# Antibody Fv swaps against an ANTAR domain-containing protein

The target is an ANTAR domain-containing protein from Methylobacteriaceae.

Target sequence: MRAEQADHDIFEMLLRRTITESVIKGLDHGISGATDLVARLRHYARRARQEQLSPQTLQVIASARRLLGDRPGTRLAS

Starting Fv, numbered sequentially along each chain: VH: QVQLVQSGAEVKKPGASVKVSCKASGYTFTDYLMHWVRQAPGQGLEWMGYIYPGNGHTKYNEKFKGKATMTSDTSASTAYMELSSLRSDDTAVYYCARHLPHYGPLGYWGQGTTVTVSS VL: DIVMTQSPSTLSASVGDRVTITCKASQSISFYLAWYQQKPGKAPKLLISDASTLQSGVPSRFSGSGSGTEFTLTISSLQPDDFATYFCQQYRRFTATFGQGTKLEIK

Predicted complex (target, then binder):
Amino acid sequence: MRAEQADHDIFEMLLRRTITESVIKGLDHGISGATDLVARLRHYARRARQEQLSPQTLQVIASARRLLGDRPGTRLAS
Amino acid sequence: QVQLVQSGAEVKKPGASVKVSCKASGYTFTDYLMHWVRQAPGQGLEWMGYIYPGNGHTKYNEKFKGKATMTSDTSASTAYMELSSLRSDDTAVYYCARHLPHYGPLGYWGQGTTVTVSS
Amino acid sequence: DIVMTQSPSTLSASVGDRVTITCKASQSISFYLAWYQQKPGKAPKLLISDASTLQSGVPSRFSGSGSGTEFTLTISSLQPDDFATYFCQQYRRFTATFGQGTKLEIK
């Protein structure tokens, strides 16, 4: 495995971990903080498309969005 | 709360080496990258590279390959950066910094370590 | 290699002014840009991540905008505490590149 691939693998692992921890924290605190998390997940989904992230990472993002009730076209509270 | 505490200022002669430490607390040391950034007197910020303490992987800015060596001691939650074959233009403040939960933005910084190289 | 160019290098302004600092990337970095404030003798402080996301504890007079290759940091009403040097930083890939800095001087 090349050094560049190792960097990529580490960043994707960190991203997956961050998403998972954020979802768990959001569920523990109820939905009141979920708006910021949904906005961040939409950001990660956009990043995943731009960076061609792995199917594993795409699945983590998609699963997190479904768990928090995020759908295309859902407006975020300001 | 995240804290990064660096070792004290160093005065070295040309040709010597120096090892700067960065002790982390308030988070799981092996879960995040540790970056090193230098700032020469009156100059901007310059990214040197990072280490991932979770497996020891490093990435260096090409400019510092062969000059800098980044290591970590997970049992002490401490990152190290060693500079070899010091020259006067290695005089700078050296910072360790940790990224936000998503990678990239550097949300937490050490206080900086001044390294002075003079003949 | 992505080169980050800030303008202006030095900016003089009065308390209450609206100031804007610009950062240009040599190639698209999407929204992967951070802004930092640094005061003399201190470590940099992260102000804004992902081009426009204000960090906790940072006053609301700071805002960021832009995407792709052009980004701005705006201070809507300059305060004495805002005298500092400001840096942008890209992080699209596994490297980081800082702009050269903008020194903000209070008249």

Every structure here is predicted, and every effect comes from comparing modelled interfaces, so nothing is measured.

## Design 1: light R92S and F94M

Light Arg92 starts in a salt bridge with target Glu51, and light Phe94 rests against target Asp7, His8 and Phe11. With both swapped, computed binding goes up, and this becomes the current lead.

Ser92 makes a backbone hydrogen bond to target Arg47, while Met94 lies against target Ile10 and Phe11. A flexible side chain may suit that greasy patch, and removing a positive charge near Arg47 may help, but neither swap is tested alone.

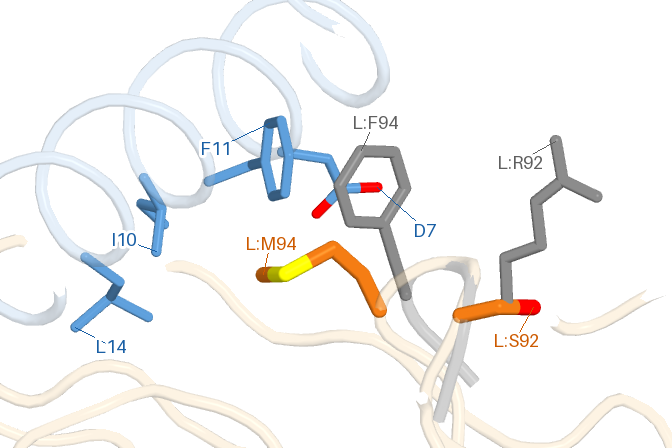
Light R92S and F94M near target Asp7, Ile10, Phe11 and Leu14, with the old binder overlaid on the new pose, old side chains gray, new ones orange and target residues blue. Only one of the repeated predictions is pictured each time, with dashes for its possible hydrogen bonds; only those that persist from model to model count as bonds in the text.

## Design 2: light F31Y and M94F

Light Phe31 touches target Arg40, His43 and Tyr44, and light Met94 covers target Ile10 and Phe11. The predicted effect is negative, so the current lead stays.

Tyr31 only grazes the target, and Phe94 returns to target Asp7, His8 and Phe11. Trading a hydrophobic neighbor for polar ones could be the cost, though the tyrosine may contribute.

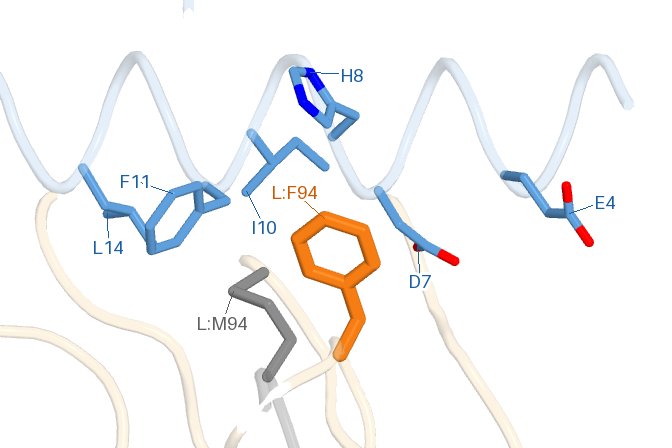
Light M94F among target Asp7, His8, Ile10 and Phe11.

## Design 3: light F31Y and Y32E

Light Phe31 sits against target Arg40, His43 and Tyr44. Beside it, light Tyr32 touches target Tyr44 and hydrogen-bonds to His43 and Arg47. Computed binding is about unchanged, and neither swap is kept.

Tyr31 has no stable contact, while Glu32 forms a salt bridge with target Arg47. The charge pair may offset the lost aromatic contacts.

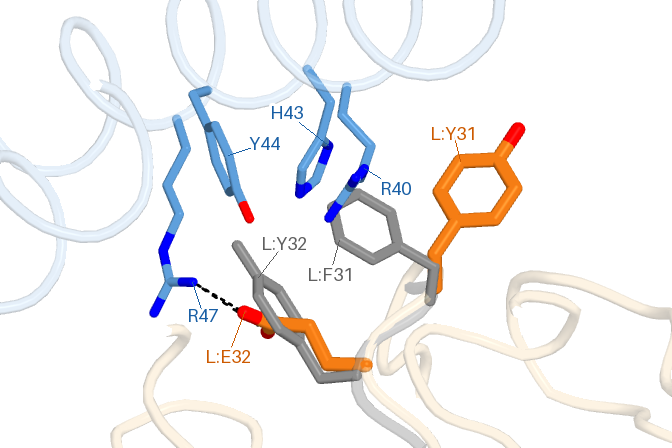
Light F31Y and Y32E beside target Arg40, His43, Tyr44 and Arg47.

## Design 4: light D50M and S92Q

Light Asp50 forms a salt bridge with target Arg40, and light Ser92 has its backbone bond to target Arg47. The predicted effect is neutral, leaving the current lead in place.

Met50 finds no lasting partner, which suggests that the salt bridge is dispensable. Gln92 keeps the backbone bond, an interaction that needs no particular side chain.

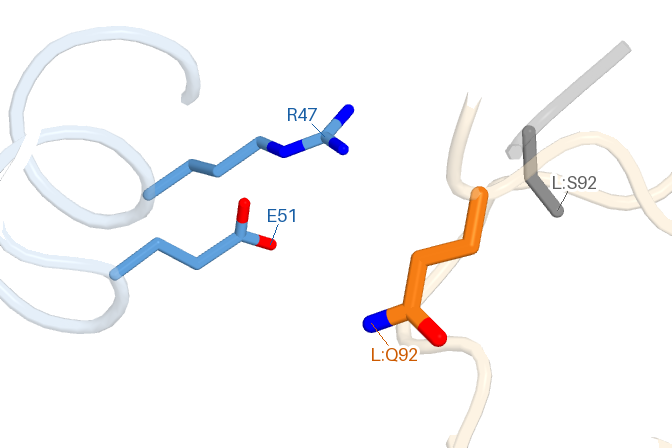
Light S92Q near target Arg47 and Glu51.

## Design 5: light F31Y and S92R

These swaps replace light Phe31, against target Arg40, His43 and Tyr44, and light Ser92, bonded to target Arg47. Computed binding goes down, and the pair is dropped.

Tyr31 holds only target His43. Arg92 retains the backbone bond but brings a positive charge close to target Arg47. Repulsion would fit the tolerance for uncharged serine and glutamine here, although F31Y may share the cost.

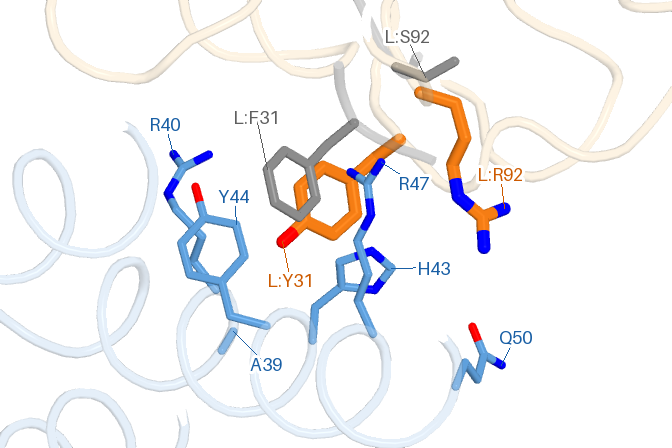
Light F31Y and S92R with target Arg40, His43, Tyr44 and Arg47.

## Design 6: heavy Y52L

Heavy Tyr52, in CDR-H2, leans on target Ile10 and Met13. Swapping it leaves computed binding roughly level, so tyrosine stays.

Leu52 keeps the Ile10 contact and loses Met13. A smaller hydrophobic side chain seems sufficient in this setting.

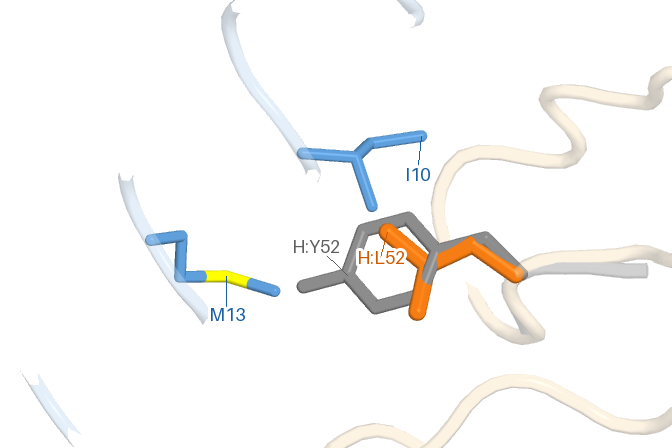
Heavy Y52L beside target Ile10 and Met13.

## Design 7: light F31V

Here light Phe31, which contacts target Arg40, His43 and Tyr44, changes alone. The predicted effect is negative, and the current lead holds.

Val31 just brushes target His43, and neighboring light Tyr32 loses its hydrogen bonds to target His43 and Arg47. Since Tyr31 gives up its contacts in design 3 without a net penalty, a ring here may matter more for positioning the loop than for touching the target.

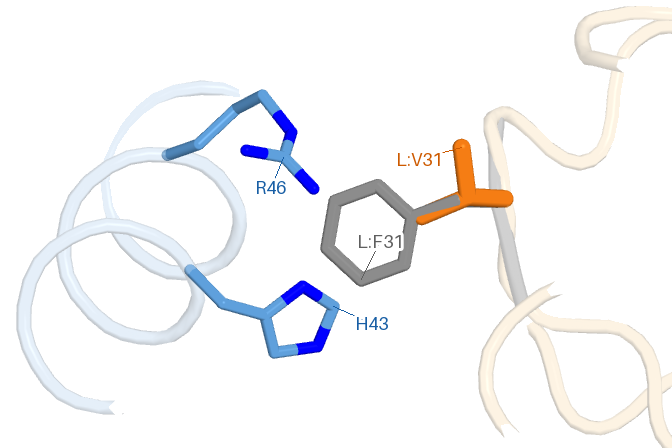
Light F31V near target His43 and Arg46, with the old binder overlaid on the new pose.

## Design 8: heavy H57Y and P101Q

Heavy His57 lies along target Ala3, Ala6, Asp7 and Ile10, hydrogen-bonding to Asp7. Heavy Pro101, in CDR-H3, only skims target Arg17, Thr18 and Glu21. Computed binding goes up, and both swaps enter the current lead.

Tyr57 covers much the same stretch and bonds to the backbone of target Ala3. Gln101 rests on target Thr18 and hydrogen-bonds to Glu21 and Ser22, while heavy His102 gains contacts with target Leu14, Arg17 and Thr18. Glutamine offers a polar reach that proline lacks, and may also free the loop to settle against the helix.

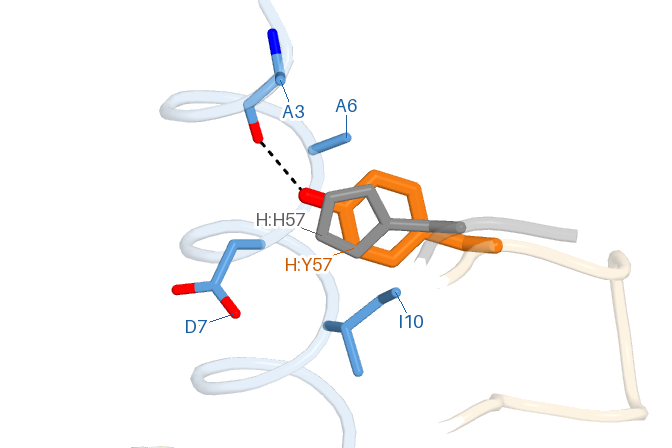
Heavy H57Y along target Ala3, Ala6, Asp7 and Ile10.

## Design 9: heavy L33W

Heavy Leu33, in CDR-H1, meets target Leu14. The predicted effect is strongly negative, and the swap is discarded.

The complex has no reliable predicted arrangement, so there are no new contacts to read. Tryptophan may be too bulky for the space.

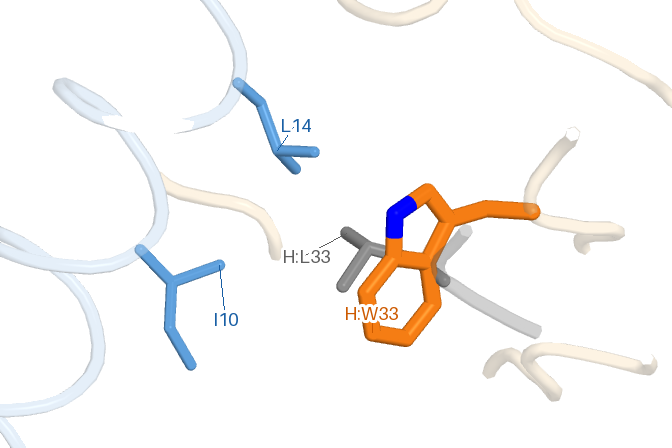
Heavy L33W near target Ile10 and Leu14.

## Design 10: heavy Y57H and L100G

Heavy Tyr57 bonds to the backbone of target Ala3 and touches Ala6, Asp7 and Ile10, whereas heavy Leu100 has no regular target partner. Computed binding hardly moves, and the current lead is retained.

His57 recovers its hydrogen bond to target Asp7, and Gly100 stays out of steady contact. Either ring appears to serve at 57, which hints that P101Q matters more in design 8, though L100G clouds the comparison.

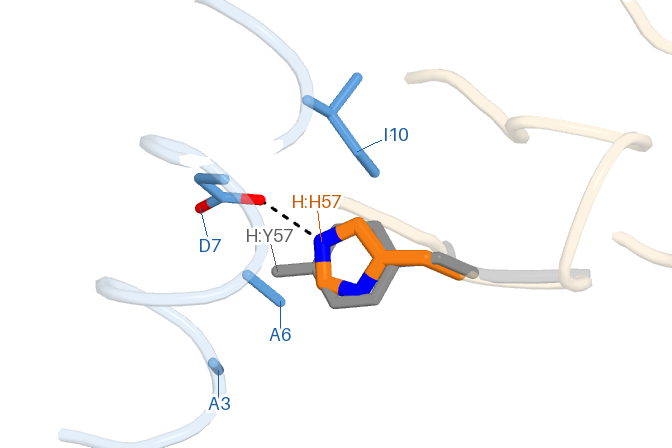
Heavy Y57H beside target Ala3, Ala6, Asp7 and Ile10.

## Design 11: heavy Y52N and light Y32E

Heavy Tyr52 now hydrogen-bonds to target Arg17 as well as covering Ile10 and Met13. Light Tyr32 engages target His43, Tyr44 and Arg47. Replacing both sends computed binding sharply down, so both tyrosines stay.

Glu32 again pairs with target Arg47. Asn52 makes no lasting contact, and nearby heavy Tyr50 loses its bond to target Asp7. Because Y32E is tolerated in design 3, suspicion falls on placing a small polar residue over a hydrophobic patch, but Y52N is never isolated.

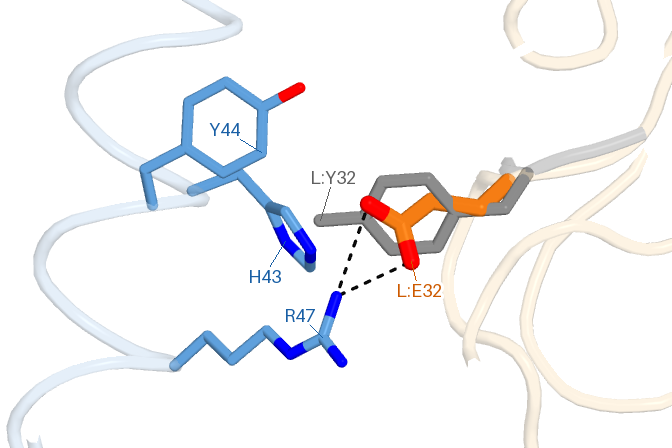
Light Y32E with target His43, Tyr44 and Arg47.

## Design 12: heavy Y52L and light R93E

Heavy Tyr52 contacts target Ile10, Met13 and Arg17. Light Arg93 forms a salt bridge with target Glu51 while sitting near Arg47. This pair has a negative predicted effect and is set aside.

Leu52 touches only target Ile10, and Glu93 has no stable partner. Y52L alone is neutral in design 6, so the broken salt bridge is the likelier cause. However, leucine now also forfeits the Arg17 hydrogen bond.

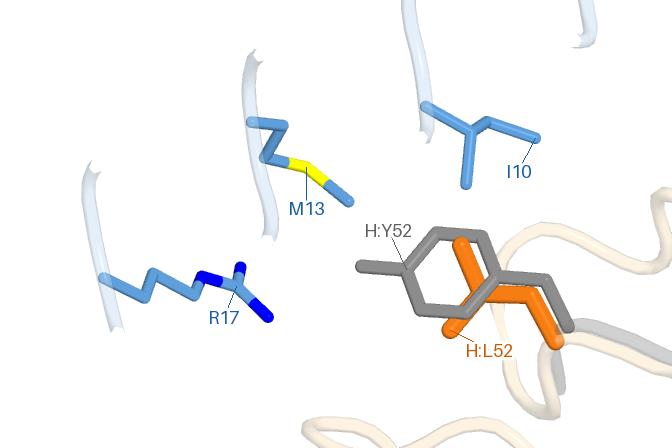
Heavy Y52L near target Ile10, Met13 and Arg17.

## Design 13: heavy L33H

Histidine replaces heavy Leu33 at its contact with target Leu14. Computed binding goes down steeply, and leucine remains.

As with tryptophan, the binder cannot be placed with confidence. A rigid, polar ring is probably a poor match for a snug aliphatic contact.

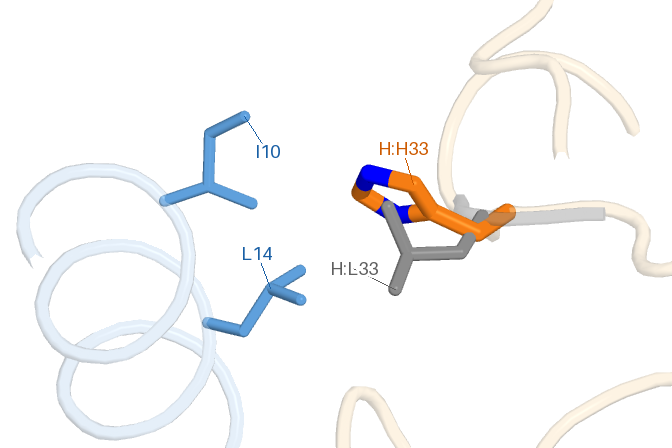
Heavy L33H beside target Ile10 and Leu14.

## Design 14: heavy Y50H and H102V

Heavy Tyr50 hydrogen-bonds to target Asp7. Heavy His102 lies against target Leu14 and Arg17, with a backbone bond to Thr18. The predicted effect is large and negative, so neither swap carries forward.

No dependable binding arrangement emerges, and contacts cannot explain the drop. Histidine may fall short of Asp7, or branched valine may distort CDR-H3.

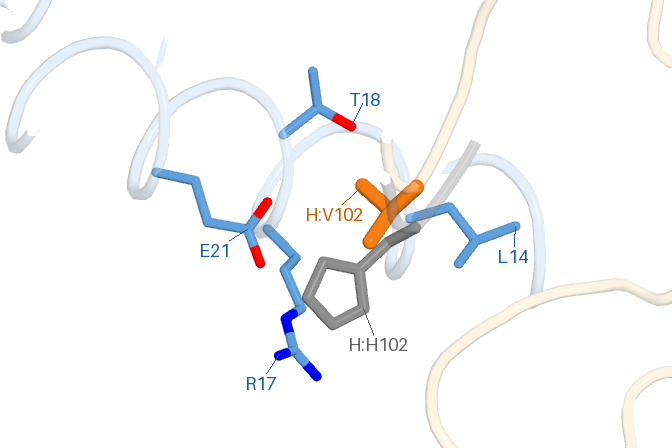
Heavy H102V with target Leu14, Arg17, Thr18 and Glu21.

## Design 15: light M94L

In the current lead, light Met94 touches target Asp7, Ile10, Phe11 and Leu14. The predicted effect is positive, and the swap is kept.

Leu94 contacts just the hydrophobic members of that group: Ile10, Phe11 and Leu14. With no new partner gained, the likely explanation is a closer fit from a less flexible side chain.

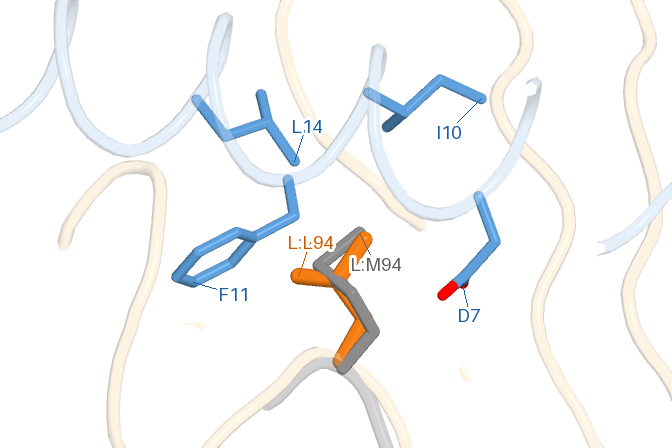
Light M94L among target Asp7, Ile10, Phe11 and Leu14.

## Design 16: heavy L33I and Q101N

Heavy Leu33 meets target Leu14, while heavy Gln101 rests on target Thr18 and bonds to Ser22. Computed binding stays about the same, and the current lead stands.

Ile33 preserves the Leu14 contact, consistent with a need for a medium aliphatic side chain. The shorter Asn101 keeps Thr18 but loses Ser22, so that hydrogen bond looks optional.

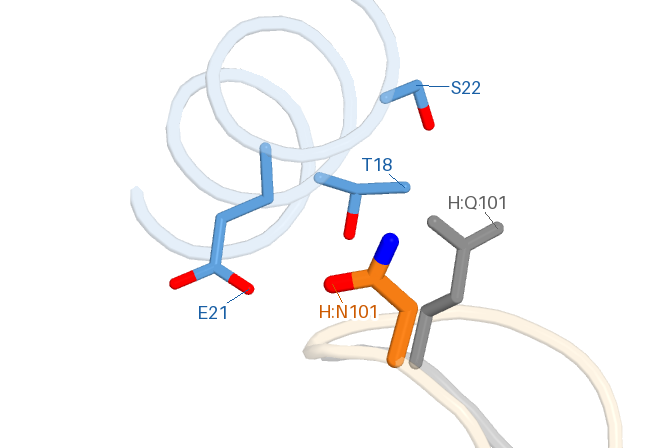
Heavy Q101N near target Thr18, Glu21 and Ser22.

## The resulting Fv and what the target wants

The overall best is design 15, which carries heavy H57Y and P101Q with light R92S and F94L. Its computed binding is far above that of the start, and its predicted interface is moderately confident.

Final sequence: VH: QVQLVQSGAEVKKPGASVKVSCKASGYTFTDYLMHWVRQAPGQGLEWMGYIYPGNGYTKYNEKFKGKATMTSDTSASTAYMELSSLRSDDTAVYYCARHLQHYGPLGYWGQGTTVTVSS VL: DIVMTQSPSTLSASVGDRVTITCKASQSISFYLAWYQQKPGKAPKLLISDASTLQSGVPSRFSGSGSGTEFTLTISSLQPDDFATYFCQQYSRLTATFGQGTKLEIK

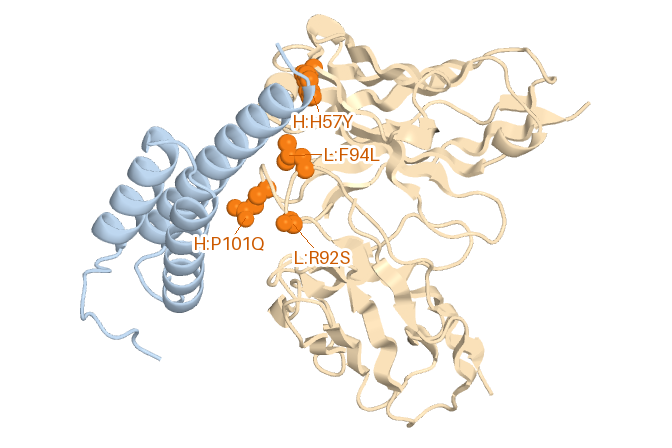
The whole final complex, with the target pale blue, the binder pale orange and side chains that differ from the start as orange spheres.

The predictions favor well-fitted hydrophobic cover over target Ile10, Phe11, Met13 and Leu14. That means leucine at light 94, leucine or isoleucine at heavy 33, and tyrosine at heavy 52, where leucine is tolerated as a lone swap.

Around that patch, they favor keeping heavy Tyr50 and Lys59 against target Asp7, though Lys59 is never varied, with tyrosine or histidine at heavy 57. Near target Thr18, they prefer an amide side chain at heavy 101, followed by His102. Facing target His43, Arg47 and Glu51, the light chain does best with Phe31, an uncharged residue at 92 and Arg93.

The clearest things to avoid are tryptophan or histidine at heavy 33 and valine at light 31. Paired swaps also argue, less directly, against asparagine at heavy 52, arginine at light 92, glutamate at light 93, phenylalanine at light 94, and combining heavy Y50H with H102V.